# Interface mutations in a minibinder against a halobacterial universal stress protein

The most distinctive residue of this site is a tyrosine on a target helix, a broad aromatic ring in a neighbourhood made largely of small residues. The target is a UspA-like universal stress protein from Halobacteria, and the binder is a minibinder of 84 residues. All structures were modelled, and changes in binding were judged by how a structure prediction model rated the interface, not by laboratory measurement.

Target sequence: MYQRILLPTDGSESAHAALDHALDIARQYDAELHVLHVVSAAYAEGGPGHATAVEALEEHGEETFERIRERTEALDVETACEQRHGEPHAVIVEYADDADCDLTVMGTHGRTGLQRYLLGSVTEKVVRTSDVPVLTVRHGGSGE

Starting design: QLIVPVELLGRRYRMDLDDFQPVHSRKAPLYIYALVDDDGREATLIVIYDPDDLSRPTDALLQRGEGEFQDADIAAVDAALRRR

Co-folded model of the target and the binder:
């Protein structure tokens, strides 16, 4: 049923539940996993701090890809990792079309603590505008 | 939970010092905070640190809603962070 699954990520720890679900589905359907990190256009050239923030977020995205590849290789899930710049929800929807993804798996947030804020509003907008199914995954509290 | 006030770019925000996302980078470590103003409007604050002294913030960037990030008063941010 599914052949290409999109997993947008912000590199936060709260994204782990979405990754777990995407990997389970990819293994079940022998699907390719597409991991997408978007560096927001809101960091557009404004000065040294802006450039510094963009570089840090790009580096963080690459480290996230490395961690995800370690898991996907261990599970024999074919994986493509890509980093793009732009408005996150628009880039996610455009990538799904460009790469012929047929499912988007995204985290929501609702866990108290540190890494939830940025993905929630992006997720809402993707759900409203996506042309493919969107599976939203809440961070469950069970013994992770 | 430690919520403190901070005034940035002419608007008063509330900032939870215990609720942030670290972005680990050897060149430019930074933390991302969610802020809420008195009207309930959200903003995002990025605090960039000196890689050689992680107690020393060097830059702050504020995004109101989904707008562009703007430079924010680092001294005001540092003062708020020291309330920890």
């Amino acid at each position: 049923m599914y052949q290409r699954i999109l997993l947008p990520t912000d590199g936060s720890e709260s994204a782990h539940a979405a990754l777990d679900h995407a990997l389970d589905i990819a293994r079940q359907y022998d699907a390719e996993l597409h991991v997408l990190h978007v560096v927001s256009a809101a960091y557009a050239e404004g000065g040294p701090g802006h450039a510094t923030a963009v570089e840090a977020l790009e580096e963080h995205g690459e480290e996230t890809f490395e961690r995800i590849r370690e898991r996907t290789e261990a599970l024999d899930v074919e994986t493509a990792c890509e980093q793009r710049h732009g408005e996150p929800h628009a880039v996610i929807v455009e990538y799904a079309d460009d790469a012929d993804c047929d499912l988007t798996v995204m985290g929501t947030h609702g866990r108290t603590g540190l890494q939830r804020y940025l993905l929630g509003s992006v997720t809402e907008k993707v759900v409203r505008t996506s042309d493919v199914p969107v599976l939203t995954v809440r961070h469950g509290g069970s013994g992770e | 939970q430690l919520i403190v006030p901070v005034e940035l770019l002419g608007r008063r925000y509330r900032m939870d010092l215990d609720d942030f996302q670290p972005v680990h980078s050897r060149k430019a470590p930074l933390y991302i905070y969610a802020l809420v103003d008195d009207d309930g409007r959200e903003a995002t604050l990025i605090v960039i640190y000196d890689p050689d002294d992680l107690s020393r913030p060097t830059d702050a960037l504020l995004q109101r809603g989904e707008g562009e990030f703007q430079d924010a008063d680092i001294a005001a941010v540092d003062a708020a962070l020291r309330r920890r």

The tyrosine is Y43 of the target. In the starting design, the binder's I46 and F69 packed against it, and F69 also paired backbone to backbone with the target's A42. Binder residues V23, S25, L30 and I48 lay along the target's helical residues from G49 to H60, while the binder's E66 formed a salt bridge with the target's K125. Each design below was compared with the best design so far, at first the starting design.

## R83Q

The mutation R83Q replaced a charged arginine with a neutral glutamine on the binder's first helix. R83 had no steady contact with the target. The change was computed to be neutral, and the best design so far was kept. Q83 made no steady contact either, so the lost charge probably had nothing on the target to act on.

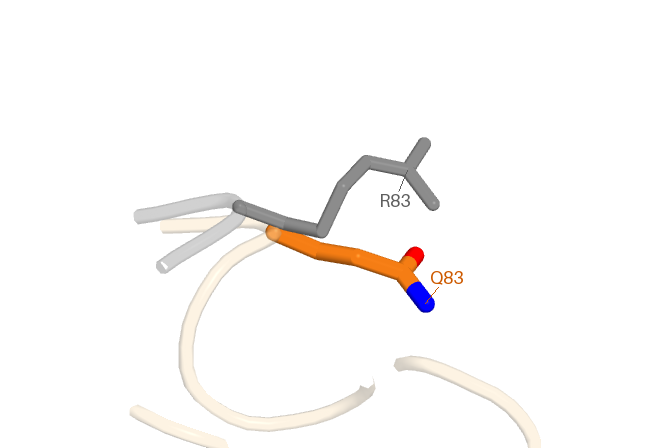
R83Q, with the old side chain in gray and the new one in orange; no target residue (blue) is close enough to be drawn. Dashes in these pictures mark polar contacts in a single prediction; some don't hold up in repeat predictions, and the text doesn't count them.

## A28M

A28, in a binder loop, only grazed the target's T52 and A56. A28M put a long, nonpolar side chain there. This design was less likely to bind, by the model, and was not carried forward. M28 packed against T52, but the pose shifted, and both the salt bridge from E66 to K125 and the backbone hydrogen bond from F69 to H50 disappeared. Those losses may have outweighed the small new contact.

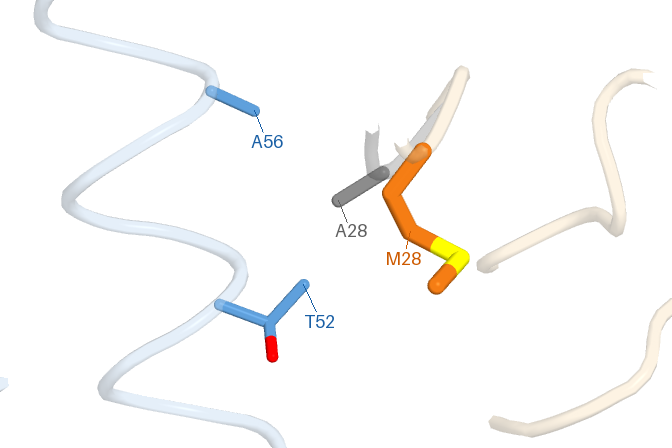
A28M beside target residues T52 and A56.

## A34F + E66R + F69I

Three mutations came together. A34, on a strand, had no steady target contact; E66 bridged to K125 while sitting near the like-charged E87; F69 packed on A42 and Y43 and made backbone hydrogen bonds to A42 and H50. The combination was predicted to be harmful and was dropped. F34 now packed on R111, and I69 on A42, Y43 and H50, without the backbone hydrogen bonds. R66 packed on E87 but set a positive charge near K125, a likely source of repulsion, though the three effects cannot be separated.

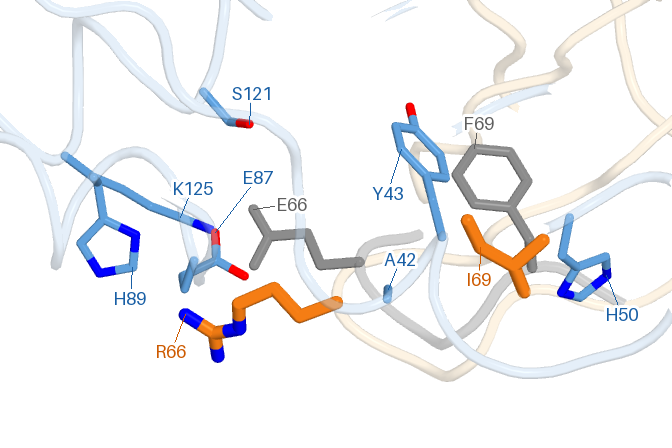
E66R and F69I, with target residues A42, Y43, H50, E87, H89, S121 and K125.

## A34I

Here A34, still without a steady contact in the best design so far, was changed alone to isoleucine. The model saw practically no difference, and the mutation was not kept. I34 packed on the target's T112 and L114, and the binder's D19 also reached L114. The larger nonpolar side chain suited L114, yet the contacts do not explain why this brought no gain.

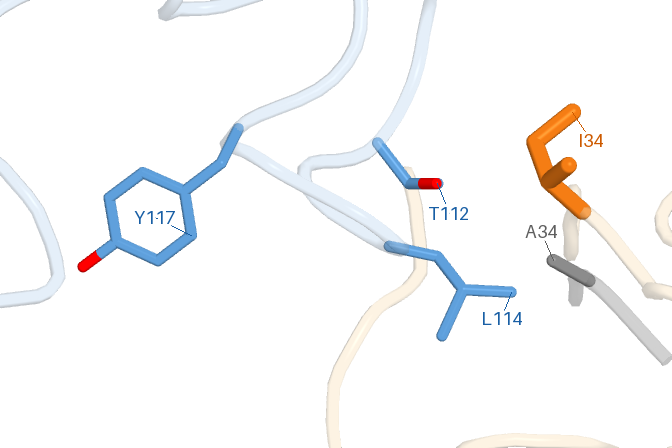
A34I beside target residues T112, L114 and Y117.

## D71L

D71 lay in a binder loop and barely met the target's H50. D71L exchanged its charge for a nonpolar side chain. Predicted binding stayed about level, so the best design so far stood. L71 packed on H50, which suggests that the aspartate's charge had not been contributing much.

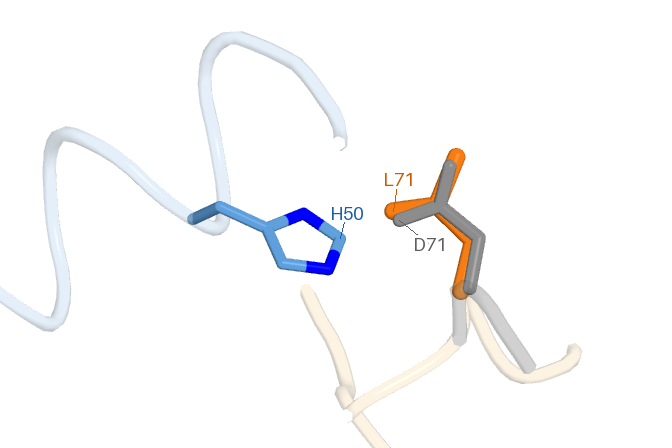
D71L beside target residue H50.

## D19P

D19, in another loop, lightly touched the target's G113 and L114. D19P introduced a proline. It was computed to be unfavorable and was discarded. The backbone of P19 gained a hydrogen bond to R111, and V36 packed on L114, so the contacts do not account for the decline. Proline's rigid ring may have strained the loop.

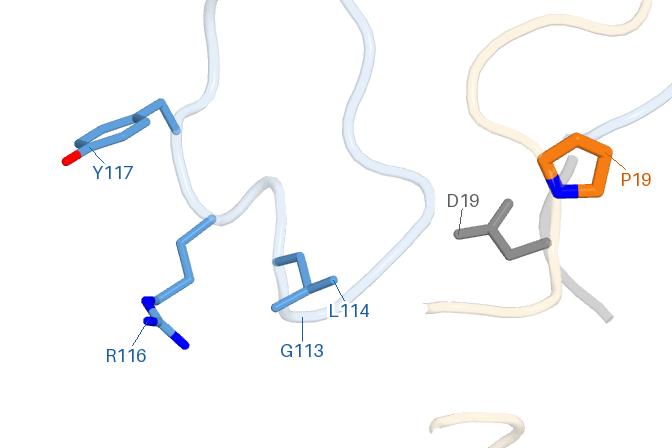
D19P, with target residues G113, L114, R116 and Y117.

## D19Y

The same aspartate, with the same light touch on G113 and L114, was replaced by tyrosine. This mutation was predicted to be harmless but no improvement, and it was not carried forward. Y19 packed on G113, while Q21 hydrogen-bonded to R111. Since the negative charge could go without penalty here, its loss is unlikely to explain the result for P19.

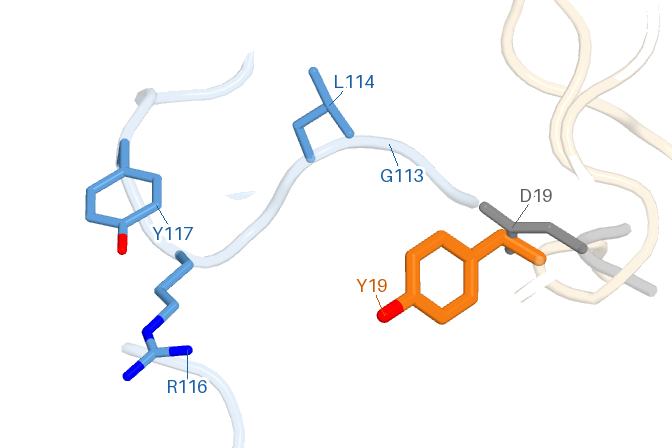
D19Y, with target residues G113, L114, R116 and Y117.

## L30V

L30, on a strand, packed on the target's A53 and A56. L30V shortened it. By the model, the design was about as likely to bind as before, and the best design so far remained in place. V30 kept A56 but not A53, as its smaller size would suggest. The pose shifted, and S25 lost its hydrogen bond to E59; new contacts, including one between Q63 and the target's S40, may have compensated.

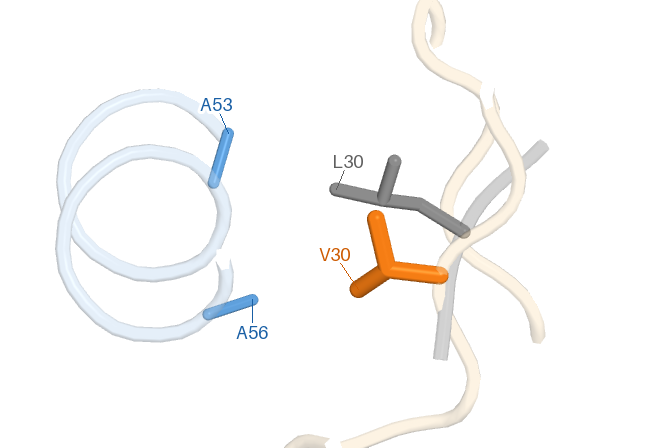
L30V beside target residues A53 and A56.

## D59W + E66D + E68A

D59, on a strand, barely met the target's G49; E66 held K125 but sat near E87; E68 grazed A42. All three were changed at once. The combination was computed to be favorable, and it became the best design so far, with all three mutations carried forward. W59 packed on P48 and G49, D66 kept the salt bridge with K125, and A68 still only grazed A42. The pose also shifted, bringing Q21 onto R111. Tryptophan's large aromatic surface is a plausible contributor, but no design tested these mutations singly.

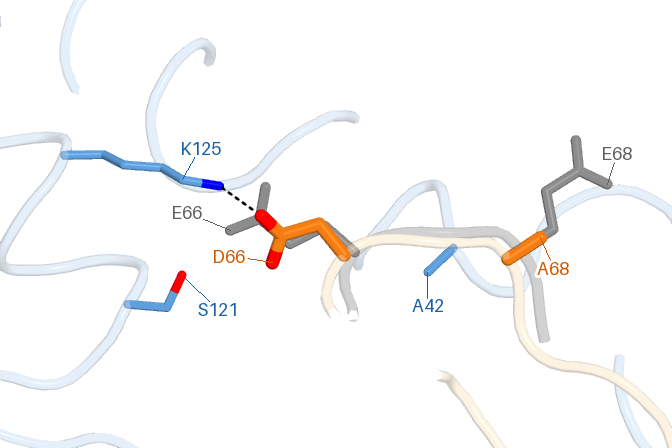
E66D and E68A, with target residues A42, S121 and K125.

## Q21F

In the new best design, Q21 packed on the target's R111. Q21F replaced its polar side chain with an aromatic ring. The model rated the two designs about equally, and Q21 was retained. F21 touched more of the target, packing on G11, S12, H60 and R111, but much of that surface is polar, which may be why the ring brought no advantage.

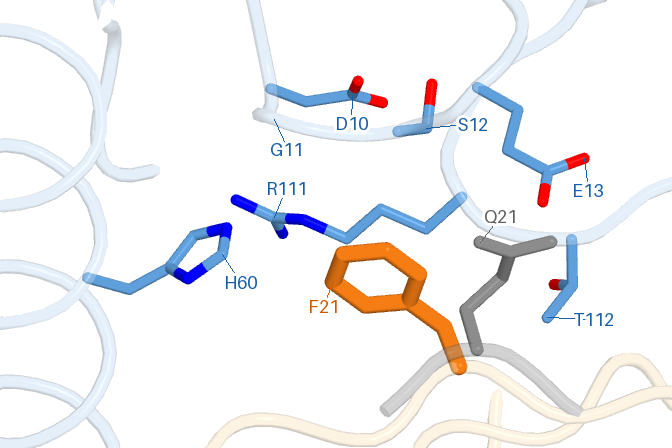
Q21F, with target residues D10, G11, S12, E13, H60, R111 and T112.

## Q21F + H24K + S25A

The phenylalanine returned with two companions. Q21 packed on R111, H24 grazed H60 and E63, and S25 packed on A56 and hydrogen-bonded to E59. Together the mutations left predicted binding essentially unchanged, and none was kept. F21 packed on G11, S12 and H60; A25 kept A56 but lost the hydrogen bond; K24 lay lightly against E59 and E63. Lysine's positive charge near two glutamates may have offset that loss.

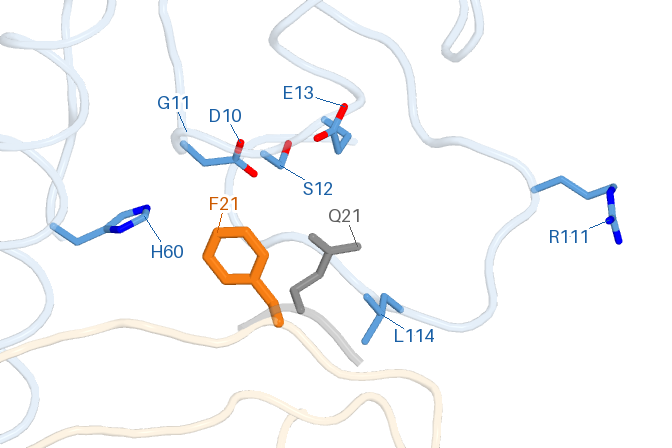
Q21F, with target residues D10, G11, S12, E13, H60, R111 and L114.

## A28H

A28, still only grazing T52 and A56, was changed to histidine. The mutation was predicted to be harmless, without a gain, and was left out. H28 packed on T52, E55 and A56 and hydrogen-bonded to E55. A polar side chain probably suited the neighbouring glutamate better than methionine would.

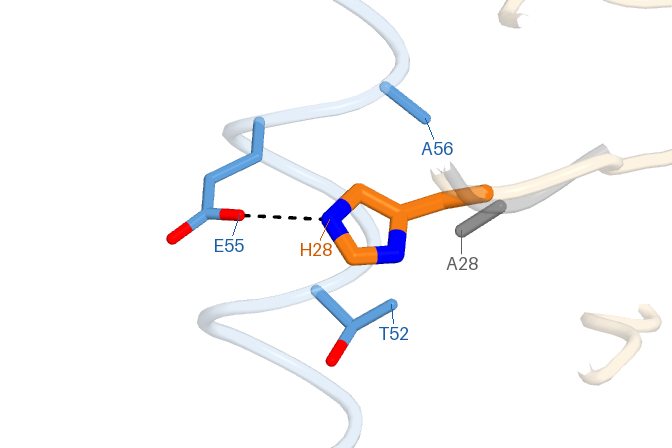
A28H, with target residues T52, E55 and A56.

## R26I + L30V + Q63E

R26, in a loop, formed a salt bridge with the target's E59, and its backbone hydrogen-bonded to the same residue. L30 packed on A53 and A56, and Q63 barely met A42. With all three changed, the design was far less likely to bind, by the model, and was rejected. I26 packed on E55, A56 and E59, V30 on A56, and E63 on S40, but the pose shifted. Losing arginine's charge opposite E59 is a likely cause, though not an isolated one; L30V alone had been neutral in the starting design.

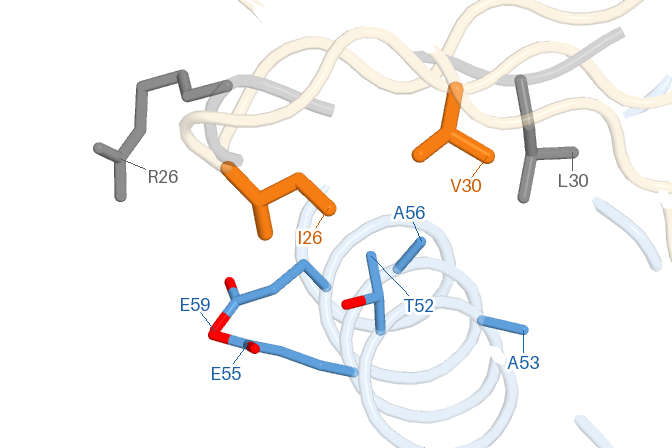
R26I and L30V, with target residues T52, A53, E55, A56 and E59.

## D71F

D71, which barely met H50, became phenylalanine. The change was computed to be strongly unfavorable, and D71 stayed. F71 packed on G47 and the pose shifted: I46 lost Y43, and F69 lost its backbone pairing with A42. The ring was perhaps too bulky here, where the smaller leucine had been tolerated in the starting design.

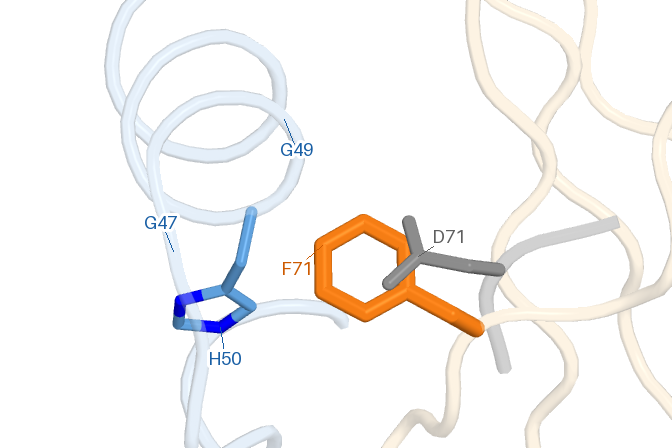
D71F, with target residues G47, G49 and H50.

## Q70R

Q70, in the same loop, only brushed H50. Q70R added a positive charge. Predicted binding did not move appreciably, and the mutation was not adopted. R70 brushed H50 just as lightly, so the new charge apparently found no partner.

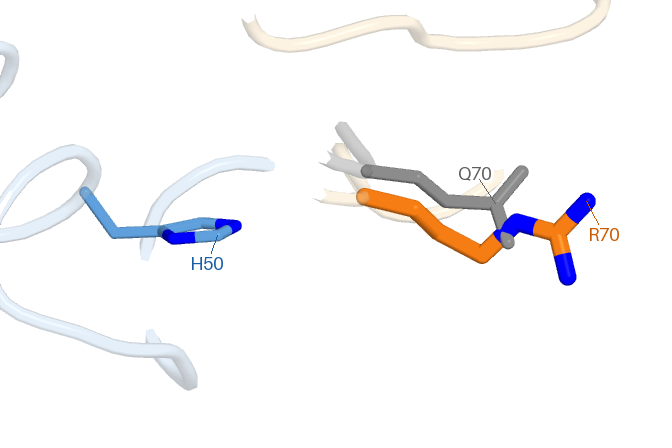
Q70R beside target residue H50.

## K27D + A28E + I32M

K27 grazed the target's E55 and E59, A28 grazed T52 and A56, and I32, on a strand, packed on R111 and T112. Changing all three was predicted to be severely harmful, and the best design so far was kept. The model could no longer place the binder with confidence, so there were no new contacts to interpret. Two added negative charges near E55 and E59 would be expected to repel, but I32M may also have mattered.

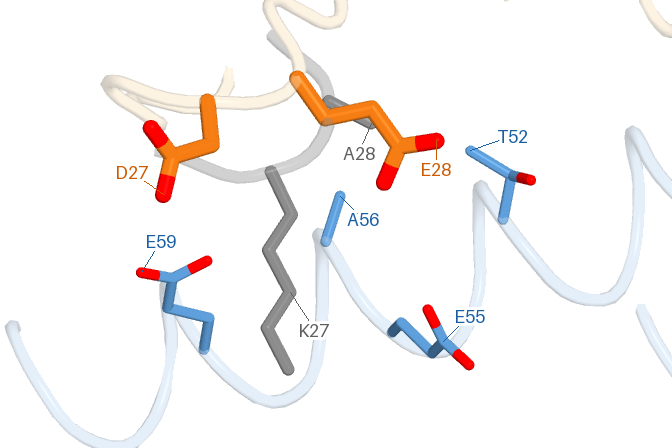
K27D and A28E laid onto the earlier design's pose, with target residues T52, E55, A56 and E59.

## I46V

I46, on a strand, packed on the target's Y43. I46V trimmed it slightly. This design was more likely to bind, by the model, and became the new best, carrying V46 forward. V46 still packed on Y43, and L61 now did so too. The smaller side chain may have made room for both.

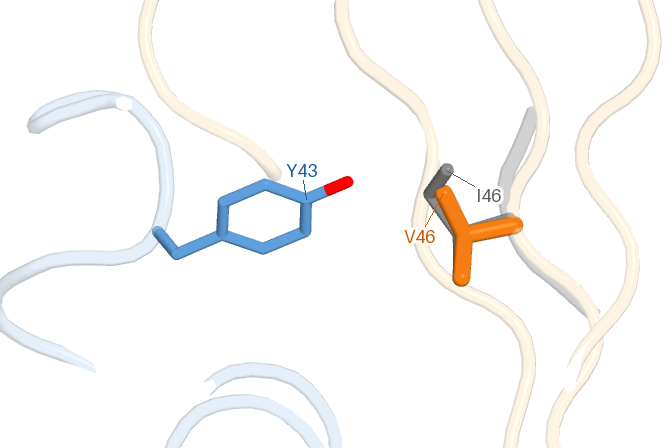
I46V beside target residue Y43.

## F20Y + A34S + L61F

F20 had no steady target contact, A34 packed on L114, and L61 packed on Y43, G49 and H50. Mutated together, they made a design computed to be far less favorable, and none was retained. Y20 still had no steady contact, S34 only grazed T112 and L114, and F61 kept G49 and H50 but lost Y43. That loss may have contributed, but the mutations were not separated.

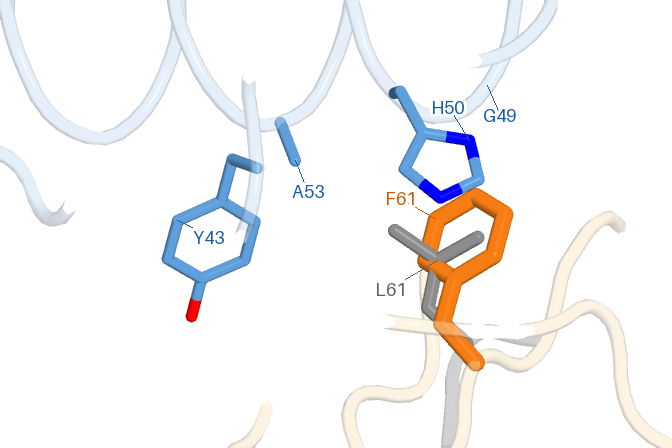
L61F, with target residues Y43, G49, H50 and A53.

## The final design

The best design overall carried I46V, D59W, E66D and E68A, and was predicted to be far more likely to bind than the starting design.

Final design: QLIVPVELLGRRYRMDLDDFQPVHSRKAPLYIYALVDDDGREATLVVIYDPDDLSRPTWALLQRGDGAFQDADIAAVDAALRRR

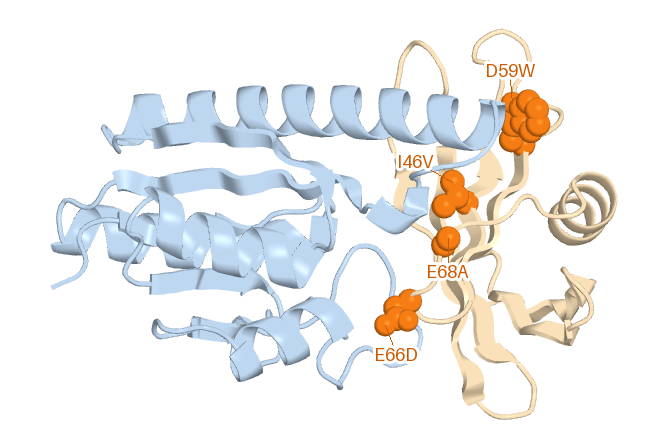
The whole final complex, with the target in pale blue, the binder in pale orange, and the side chains that differ from the start as orange spheres.

## What this target wants from a binder

Around the target's Y43, the predictions favored compact nonpolar side chains at binder positions 46 and 61, with valine preferred to isoleucine at 46. F69 added an aromatic contact and backbone hydrogen bonds. Position 59 carried a tryptophan over P48 and G49 in the best design, although its share of the gain is unknown.

Along the helix from A53 to H60, the interface used modest nonpolar residues at 23, 30 and 48. Nearby glutamates favored positive or neutral polar partners: R26 faced E59, and histidine was tolerated at 28. At 66, a negative side chain suited K125. Small or nonpolar residues at 34 and 36 suited L114.

The predictions advised against proline at 19, phenylalanine at 71 and methionine at 28. With less certainty, because the mutations came in groups, they also warned against negative charge at 27 and 28, positive charge at 66 and loss of the arginine at 26. Positions 70 and 83 hardly met the target, and the single changes tried there made little difference.